Side-chain replacements in a minibinder against a Pantoea winged helix-turn-helix protein

The target was a winged helix-turn-helix domain-containing protein from Pantoea sp. LMR881, and the sequence used may represent one domain of it.

Target sequence: MDEVTSTHHCYRLNDLIEFCPFNKTLRSLVNAEAHTTLTAPAALCLKLLLEKHSEVVLQKEFYPYVWGKEGERTTTNTLYQNISLVRRGLSYIENDFGNVVQTIPRQGFKLDDALKVELIPGLELHTQLTVKNVINSQKNASLPLNFFFLKRRCL

The site comprised target residues in helices (Gln59, Tyr63, Thr76, Asn77, Tyr80, Gln81, Ser84, Arg87, Arg88), strands (Thr103, Phe109) and loops (Thr75, Pro105, Arg106). All structures and binding outcomes described here were computed, and none was measured.

Starting 65-residue binder: DEELREALEDAASEFMDAYYDSEDEEFRRRNAALVEAVERFMEGEIELSPEEMREFRRRLERALQ

Backbone model:
Amino acid sequence: MDEVTSTHHCYRLNDLIEFCPFNKTLRSLVNAEAHTTLTAPAALCLKLLLEKHSEVVLQKEFYPYVWGKEGERTTTNTLYQNISLVRRGLSYIENDFGNVVQTIPRQGFKLDDALKVELIPGLELHTQLTVKNVINSQKNASLPLNFFFLKRRCL
Amino acid sequence: DEELREALEDAASEFMDAYYDSEDEEFRRRNAALVEAVERFMEGEIELSPEEMREFRRRLERALQ
């Protein structure tokens, strides 16, 4: 049973953005039409930042994680380019959200300590599809109020 | 001087963020050589005197204005 992390896990960021590393997607949890797909290196950069939960991720940690053996030939410019792509992707979904990715001079990058990160198992991805079906058939949606109450408790 | 080097490294990181965050083609073209110099500095490929560090820092700060 030593399954630790599922390849189907997604992350919820401040209850506003869903990031799914397995297909590299970012989407809004409040605007169903807002979504985008990151490049593979950018998605891996964001995944590493999320796995470290606001700890500083040293620049040298990104290269083997994101590029494997090719990381030995990967430059600082390439890393900064991909961090910028992460920031743009997040900000595309939610205005200025890319600011949660902070540059730590002389070290690397981290996620803002205030960012709420929730790991969502793959079963909840299936549940999300089920909610979509209910919305289509039932339109009178008064259930969202519970999400706002849960937000307060998570703060 | 340690304070000078740290200030230059801070300016270099800020410049790198701004360079890659920019969608302004003229800004990117104008600063393409500068970003290459910053990369060499951050990777430890060049040694700078204190005077050269002050000049480099001034160039980075001007590029961001």
């Amino acid at each position: 049973m030593d399954e630790v992390t599922s390849t189907h896990h997604c992350y919820r960021l401040n209850d506003l953005i869903e990031f799914c590393p397995f297909n590299k997607t970012l989407r809004s949890l409040v605007n169903a039409e807002a979504h985008t797909t990151l490049t593979a290196p950018a998605a891996l950069c964001l995944k590493l930042l999320l796995e470290k939960h606001s700890e500083v991720v040293l620049q040298k940690e990104f290269y083997p994680y994101v590029w494997g053996k090719e990381g030995e030939r990967t430059t600082t410019n390439t890393l900064y380019q991909n961090i910028s792509l992460v920031r743009r992707g997040l900000s595309y979904i939610e205005n200025d959200f890319g600011n949660v990715v902070q540059t730590i001079p002389r070290q690397g990058f981290k996620l803002d300590d205030a960012l709420k990160v929730e790991l969502i198992p793959g079963l909840e991805l299936h549940t999300q599809l089920t909610v979509k079906n209910v919305i289509n058939s039932q339109k009178n949606a008064s259930l969202p109020l519970n999400f706002f109450f849960l937000k307060r408790r998570c703060l | 001087d340690e304070e000078l080097r740290e200030a230059l490294e801070d300016a270099a990181s800020e410049f790198m963020d701004a360079y890659y965050d920019s969608e302004d083609e003229e800004f990117r073209r104008r600063n393409a050589a500068l970003v290459e110099a910053v990369e060499r500095f951050m990777e430890g490929e060049i040694e700078l005197s204190p005077e050269e560090m002050r000049e480099f820092r001034r160039r980075l700060e001007r590029a961001l204005q």

The binder's first helix ran from target Arg106 across Tyr80 to Arg88, while its second helix met target Thr75, Thr76 and Asn77. Each design was made from, and compared with, the best design so far. Replacements are always in the binder.

Design 1. E6R with E43P ranked far lower, and the complex could not be modelled reliably. Binder Glu6 had rested against target Arg106, and Glu43 had hydrogen-bonded to target Thr76, including its backbone. Proline could not supply those side-chain bonds and may have distorted the second helix, while arginine introduced a possible charge repulsion. Both replacements were dropped.

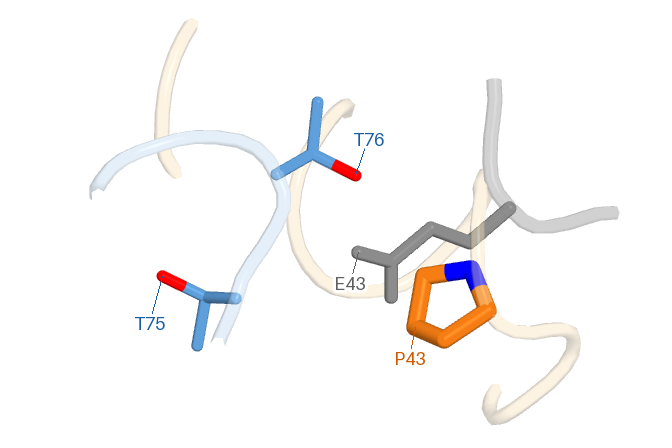
E43P near target Thr75 and Thr76, with the old side chain in gray, the new one in orange and target residues in blue. The close-ups each come from a single predicted structure, whose polar contacts are dashed; the description keeps to bonds found in a majority of the models.

Design 2. E43D improved predicted binding. Aspartate kept a hydrogen bond to target Thr76, although the bond to that residue's backbone was no longer seen. The shorter, less flexible acid may have been easier to hold in place, but the contacts alone did not explain the gain. This became the best design so far.

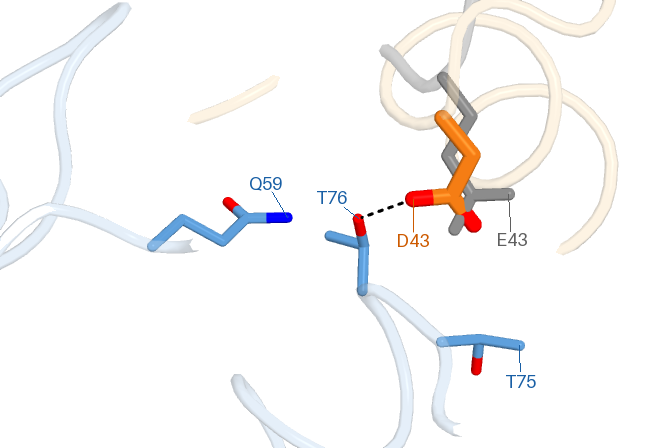
E43D with target Gln59, Thr75 and Thr76.

Design 3. E6H left predicted binding unchanged. Histidine lay against target Arg106 as glutamate had, suggesting that this first-helix contact did not need a negative charge. Glu6 was retained.

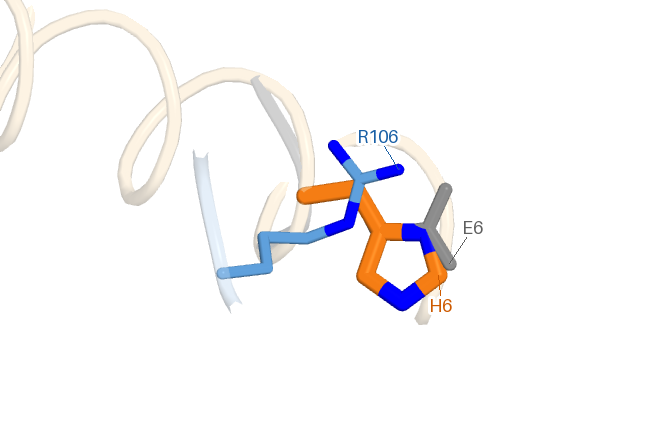
E6H beside target Arg106, with the old binder superimposed on the new pose.

Design 4. Y20R had a large negative predicted effect, and no dependable binding mode emerged. In the first helix, Tyr20 had nestled among target Asn77, Tyr80 and Gln81, hydrogen-bonding to Asn77, while its backbone bonded to target Ser84 and Arg88. A flexible cation was probably a poor substitute for the ring, especially near target Arg87 and Arg88. It was discarded.

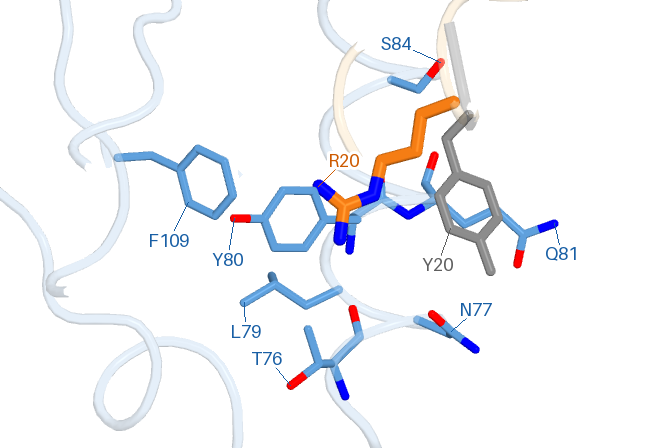
Y20R superimposed on the earlier design's pose, with target Asn77, Tyr80, Gln81 and Ser84.

Design 5. E6D with D10G reduced predicted binding. Asp6 still touched target Arg106. Asp10 had formed a salt bridge with that arginine and leaned on target Pro105, whereas Gly10 only grazed the proline. The lost ion pair and glycine's weak helix propensity were plausible causes, although the replacements were not separated. Neither was kept.

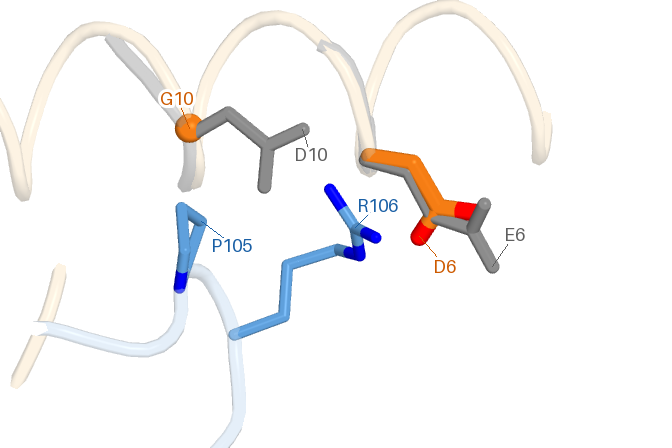
D10G and E6D near target Pro105 and Arg106, with the old binder superimposed on the new pose.

Design 6. E36F with M42D ranked far lower, leaving the binder's placement uncertain. In the second helix, Glu36 had only brushed target Asn77, while Met42 had covered target Thr76 and Tyr80. A charge in place of that nonpolar contact could have been costly, as could a bulky ring beside Asn77. The pair was rejected.

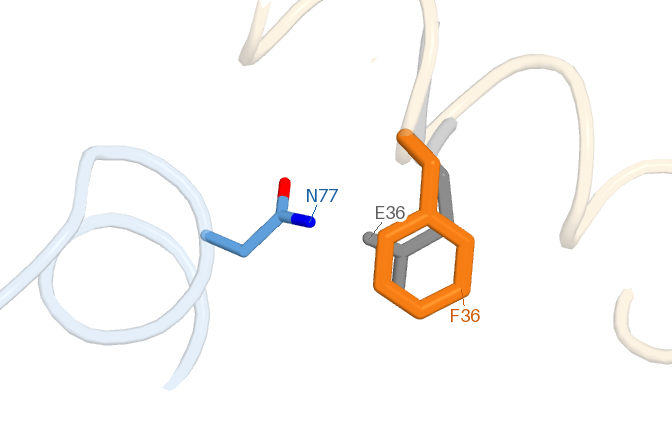
E36F near target Asn77, superimposed on the earlier design's pose.

Design 7. Y20F with E39N greatly improved predicted binding. Phe20 preserved the ring's contacts with target Asn77, Tyr80 and Gln81 but lacked the hydroxyl that had bonded to Asn77. Glu39 had bonded to target Thr75 and Asn77; Asn39 instead bonded to the backbone of target Thr76 and Asn77. A shorter, neutral side chain may have fitted this stretch better, though this design could not apportion the gain. Both replacements were carried forward.

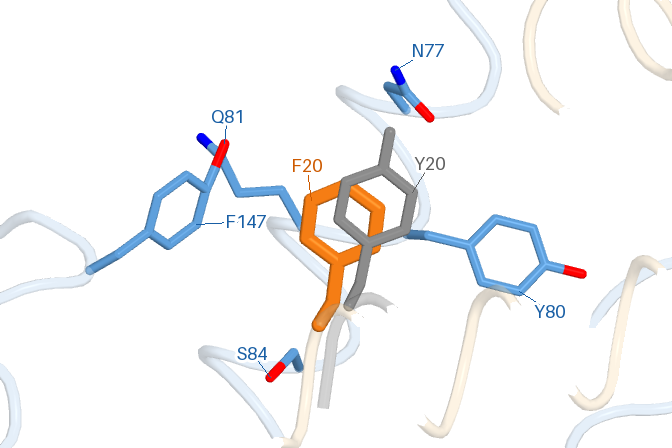
Y20F with target Asn77, Tyr80, Gln81 and Ser84.

Design 8. For S13W with E23L, the predicted effect was negative. Ser13 had touched target Pro105 and hydrogen-bonded to target Tyr80. Tryptophan lost that bond and spread over target Gln59, Tyr80, Thr103 and Pro105 through Phe109. Meanwhile, binder Asp10 lost contact with Pro105, and binder Asp17 and Met42 no longer lay against Tyr80, suggesting that the large ring displaced its neighbors. Loop residue 23 stayed marginal to target Arg88. Neither change was adopted.

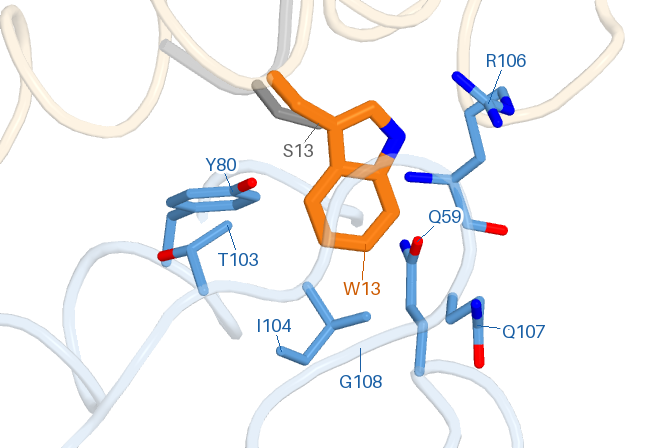
S13W with target Gln59, Tyr80, Thr103 and Arg106.

Design 9. V35A with N39E sharply reduced predicted binding. Binder residue 35 only skimmed target Asn77 in either form. Glu39 recovered its hydrogen bonds to target Thr75 and Asn77 but gave up the bond to the Thr76 backbone. Together with design 7, this suggested that glutamate was a poor fit here, although a cost from Ala35 could not be excluded. Val35 and Asn39 stayed.

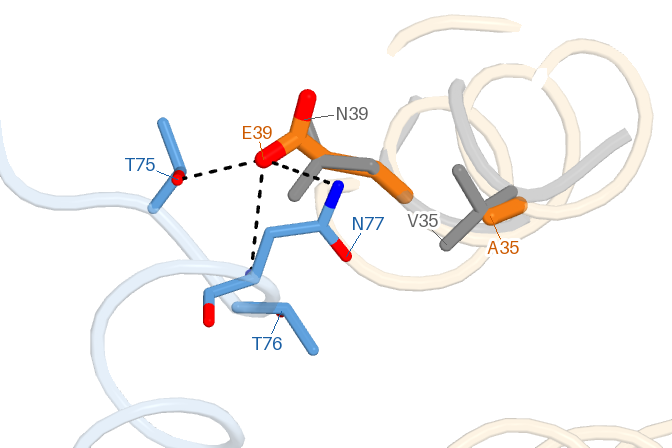
N39E and V35A with target Thr75, Thr76 and Asn77.

Design 10. F20L ranked far lower. Leucine still reached target Tyr80 and Gln81 but not Asn77. Binder Met16 also lost contact with target Thr76, and binder Asn39 lost its bond to that residue's backbone. Hydrophobicity alone appeared insufficient, and a flat ring probably helped seat the surrounding interface. Phe20 was retained.

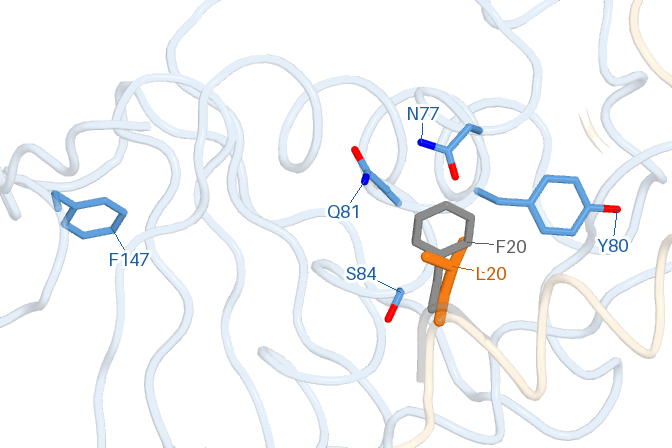
F20L with target Asn77, Tyr80, Gln81 and Ser84.

Design 11. With V38A and N39S, predicted binding improved. Ser39 kept contact with target Asn77 and a hydrogen bond to its backbone, but not the bond to Thr76. Binder residue 38 had no persistent target contact before or after. Binder Ser13 and Met42 lost contact with target Pro105 and Tyr80, respectively, so the contacts did not account for the gain. The smaller side chains may have let the second helix settle more comfortably. This became the best design so far.

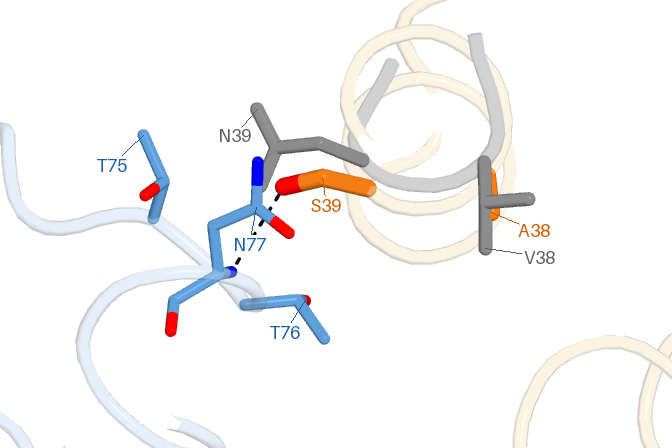
N39S and V38A with target Thr75, Thr76 and Asn77.

Design 12. F20Y made no appreciable difference to predicted binding. Tyrosine preserved the ring contacts and restored the hydrogen bond to target Asn77. The hydroxyl thus seemed optional, which pointed to E39N as the likelier source of the gain in design 7. Phe20 stayed.

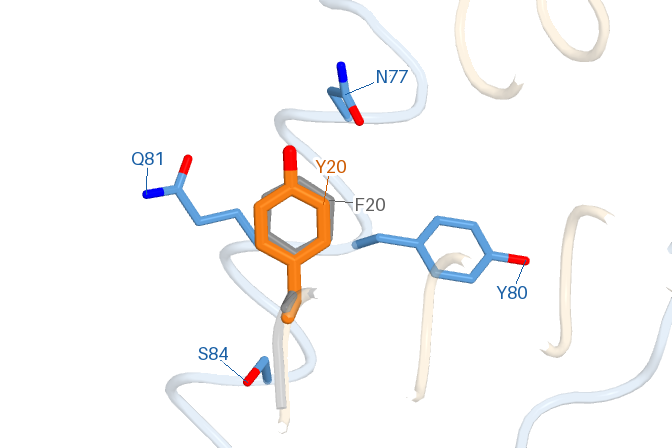
F20Y with target Asn77, Tyr80, Gln81 and Ser84.

Design 13. The predicted effect of D21S was neutral. At the end of the first helix, Asp21 had bonded through its backbone to target Arg88, whereas serine made only glancing contact with target Ser84 and Arg88. The backbone bond from binder Ser22 to Arg88 also disappeared, so these peripheral bonds seemed dispensable. The replacement was not kept.

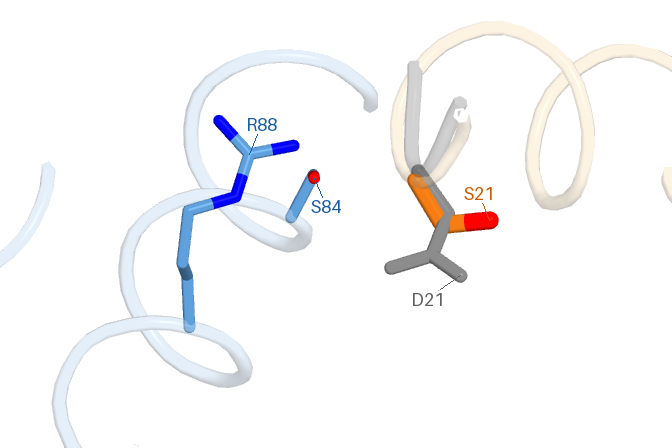
D21S with target Ser84 and Arg88.

Design 14. E6D with E23R ranked about level with the best design so far. Asp6 added a salt bridge to target Arg106, and binder Met42 regained target Tyr80, but Arg23 brought a positive charge near target Arg88. These effects may have cancelled, or each may have been small. Neither replacement was adopted, and the tolerance of Asp6 made D10G the likelier liability in design 5.

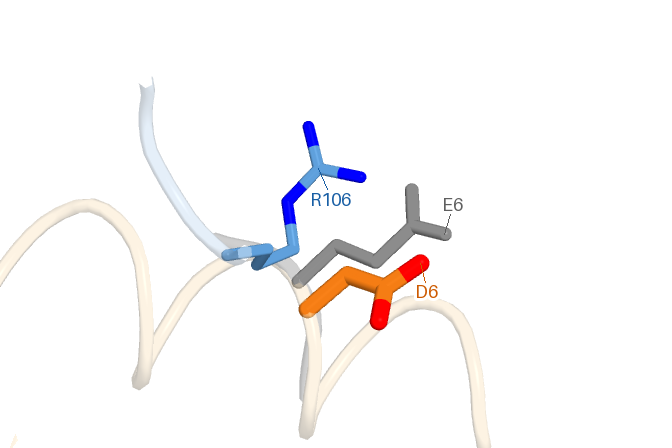
E6D beside target Arg106.

Design 15. F20I with E23L had a strongly negative predicted effect. Isoleucine touched target Tyr80 and Ser84 but lost Asn77 and Gln81, and Leu23 made no lasting target contact. Binder Ser13 and Asp17 lost their interactions with Tyr80, and Ser22 its bond to target Arg88. New contacts from Ser13 to target Pro105 and from binder Asp21 to target Arg87 did not compensate. As with leucine, the missing ring was the likely cause. Both changes were dropped.

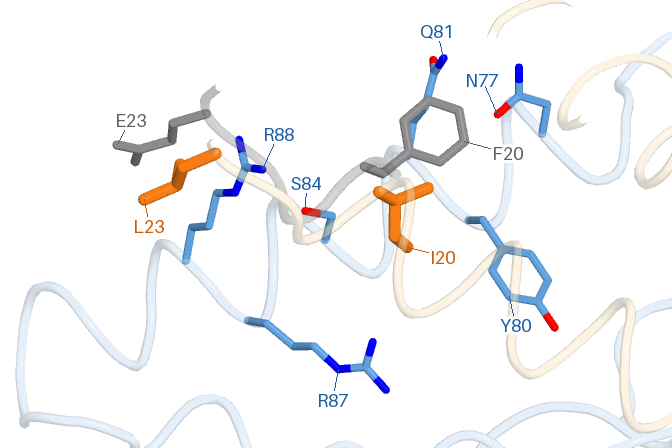
F20I and E23L with target Asn77, Tyr80, Gln81, Ser84 and Arg88.

Design 16. Predicted binding fell steeply with E6L and S39A. Leu6 maintained contact with target Arg106, and binder Met42 regained target Tyr80. Ala39 still touched target Asn77 but could not hydrogen-bond to its backbone. Since position 6 had tolerated other side chains, the missing serine hydroxyl was the more probable cause, though it was not tested alone. Glu6 and Ser39 remained.

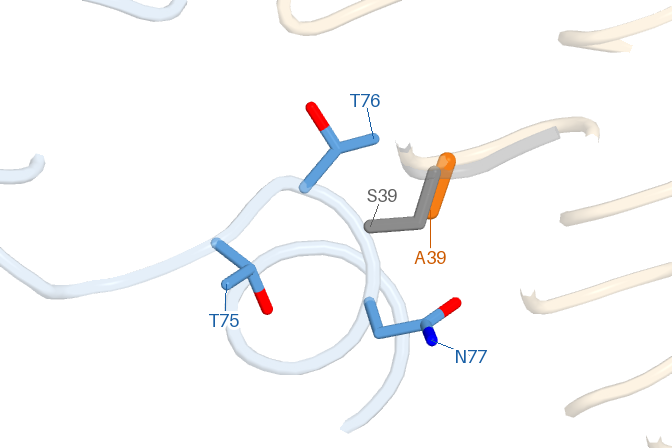
S39A with target Thr75, Thr76 and Asn77.

Design 17. M16N with V35Y ranked far lower and yielded no trustworthy arrangement of the complex. In the first helix, Met16 had spanned target Thr76, Asn77 and Tyr80, a surface that short, polar asparagine would probably cover poorly. Tyrosine may also have crowded the spot where Val35 had lightly met Asn77. The pair was discarded.

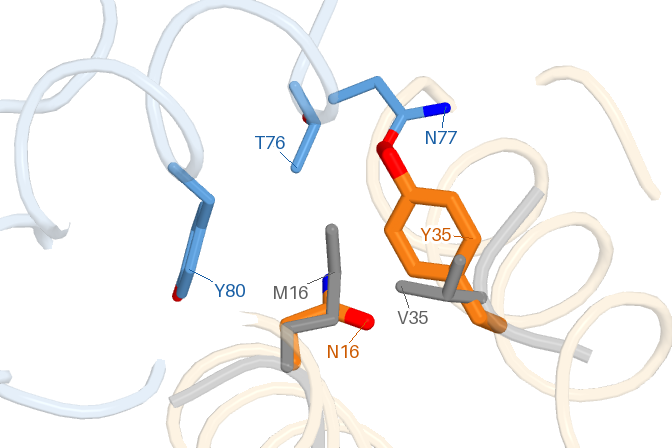
M16N and V35Y with target Thr76, Asn77 and Tyr80.

Design 18. E6R with F20H left predicted binding essentially unchanged. His20 lay against target Tyr80 and Gln81 and hydrogen-bonded to target Asn77, including its backbone, so a polar aromatic ring apparently sufficed. Arg6 stayed against target Arg106 despite their like charges, which implicated the proline in design 1. Neither replacement was carried forward.

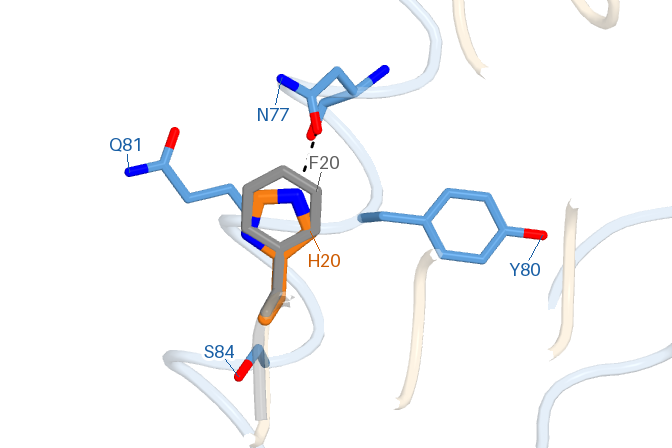
F20H with target Asn77, Tyr80, Gln81 and Ser84.

Design 19. E6Y ranked about the same as the best design so far. Tyrosine rested on target Arg106 as glutamate had, again suggesting a permissive position. Glu6 was kept.

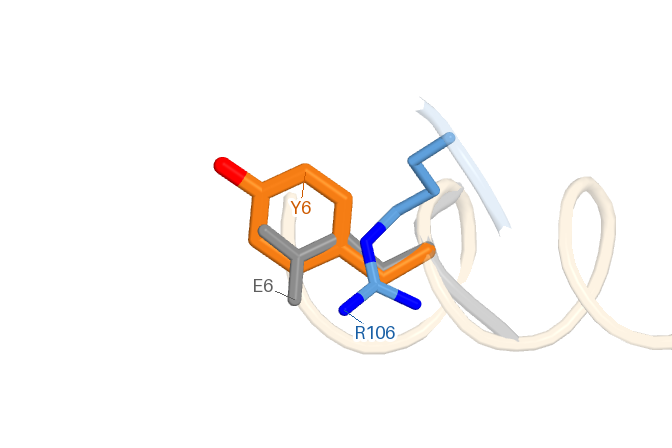
E6Y beside target Arg106, with the old binder superimposed on the new pose.

The best design overall was design 11, carrying Y20F, V38A, E39S and E43D relative to the start. It ranked far higher than the starting binder, and its interface was predicted with confidence.

Final sequence: DEELREALEDAASEFMDAYFDSEDEEFRRRNAALVEAASRFMDGEIELSPEEMREFRRRLERALQ

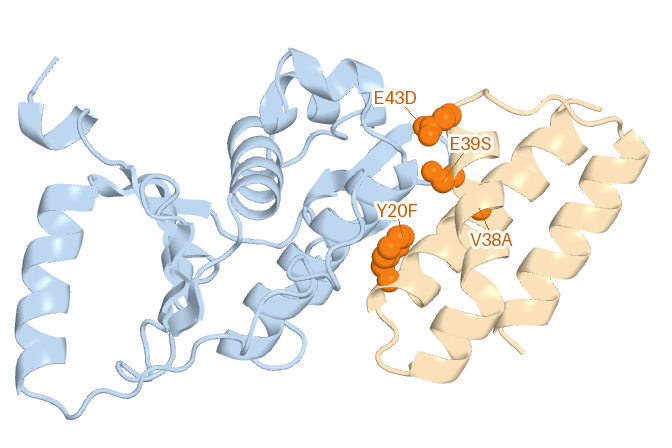
The final complex, with the target in pale blue, the binder in pale orange and side chains that differ from the start as orange spheres.

The predictions favored an aromatic ring at binder position 20, set against target Asn77, Tyr80 and Gln81. Phenylalanine, tyrosine and histidine all served, whereas designs with leucine, isoleucine or arginine ranked far lower. In the second helix, they favored aspartate at 43, bonded to target Thr76, and a short hydrogen-bonding side chain at 39, serine or asparagine, facing the backbone of target Asn77. The preference at 39 was inferred from paired replacements.

Paired replacements also supported keeping methionine at 16 and 42 over the target's Thr76 region, a small polar residue at 13 beside target Tyr80, and aspartate at 10 opposite target Arg106. Binder Asp17 linked target Arg87 and Thr103 but was never varied. Position 6 accepted diverse side chains, and position 21 accepted serine. Although not tested alone, the choices to avoid on these predictions were glycine at 10, tryptophan at 13, short polar or acidic residues in place of the methionines, glutamate or alanine at 39, and proline at 43.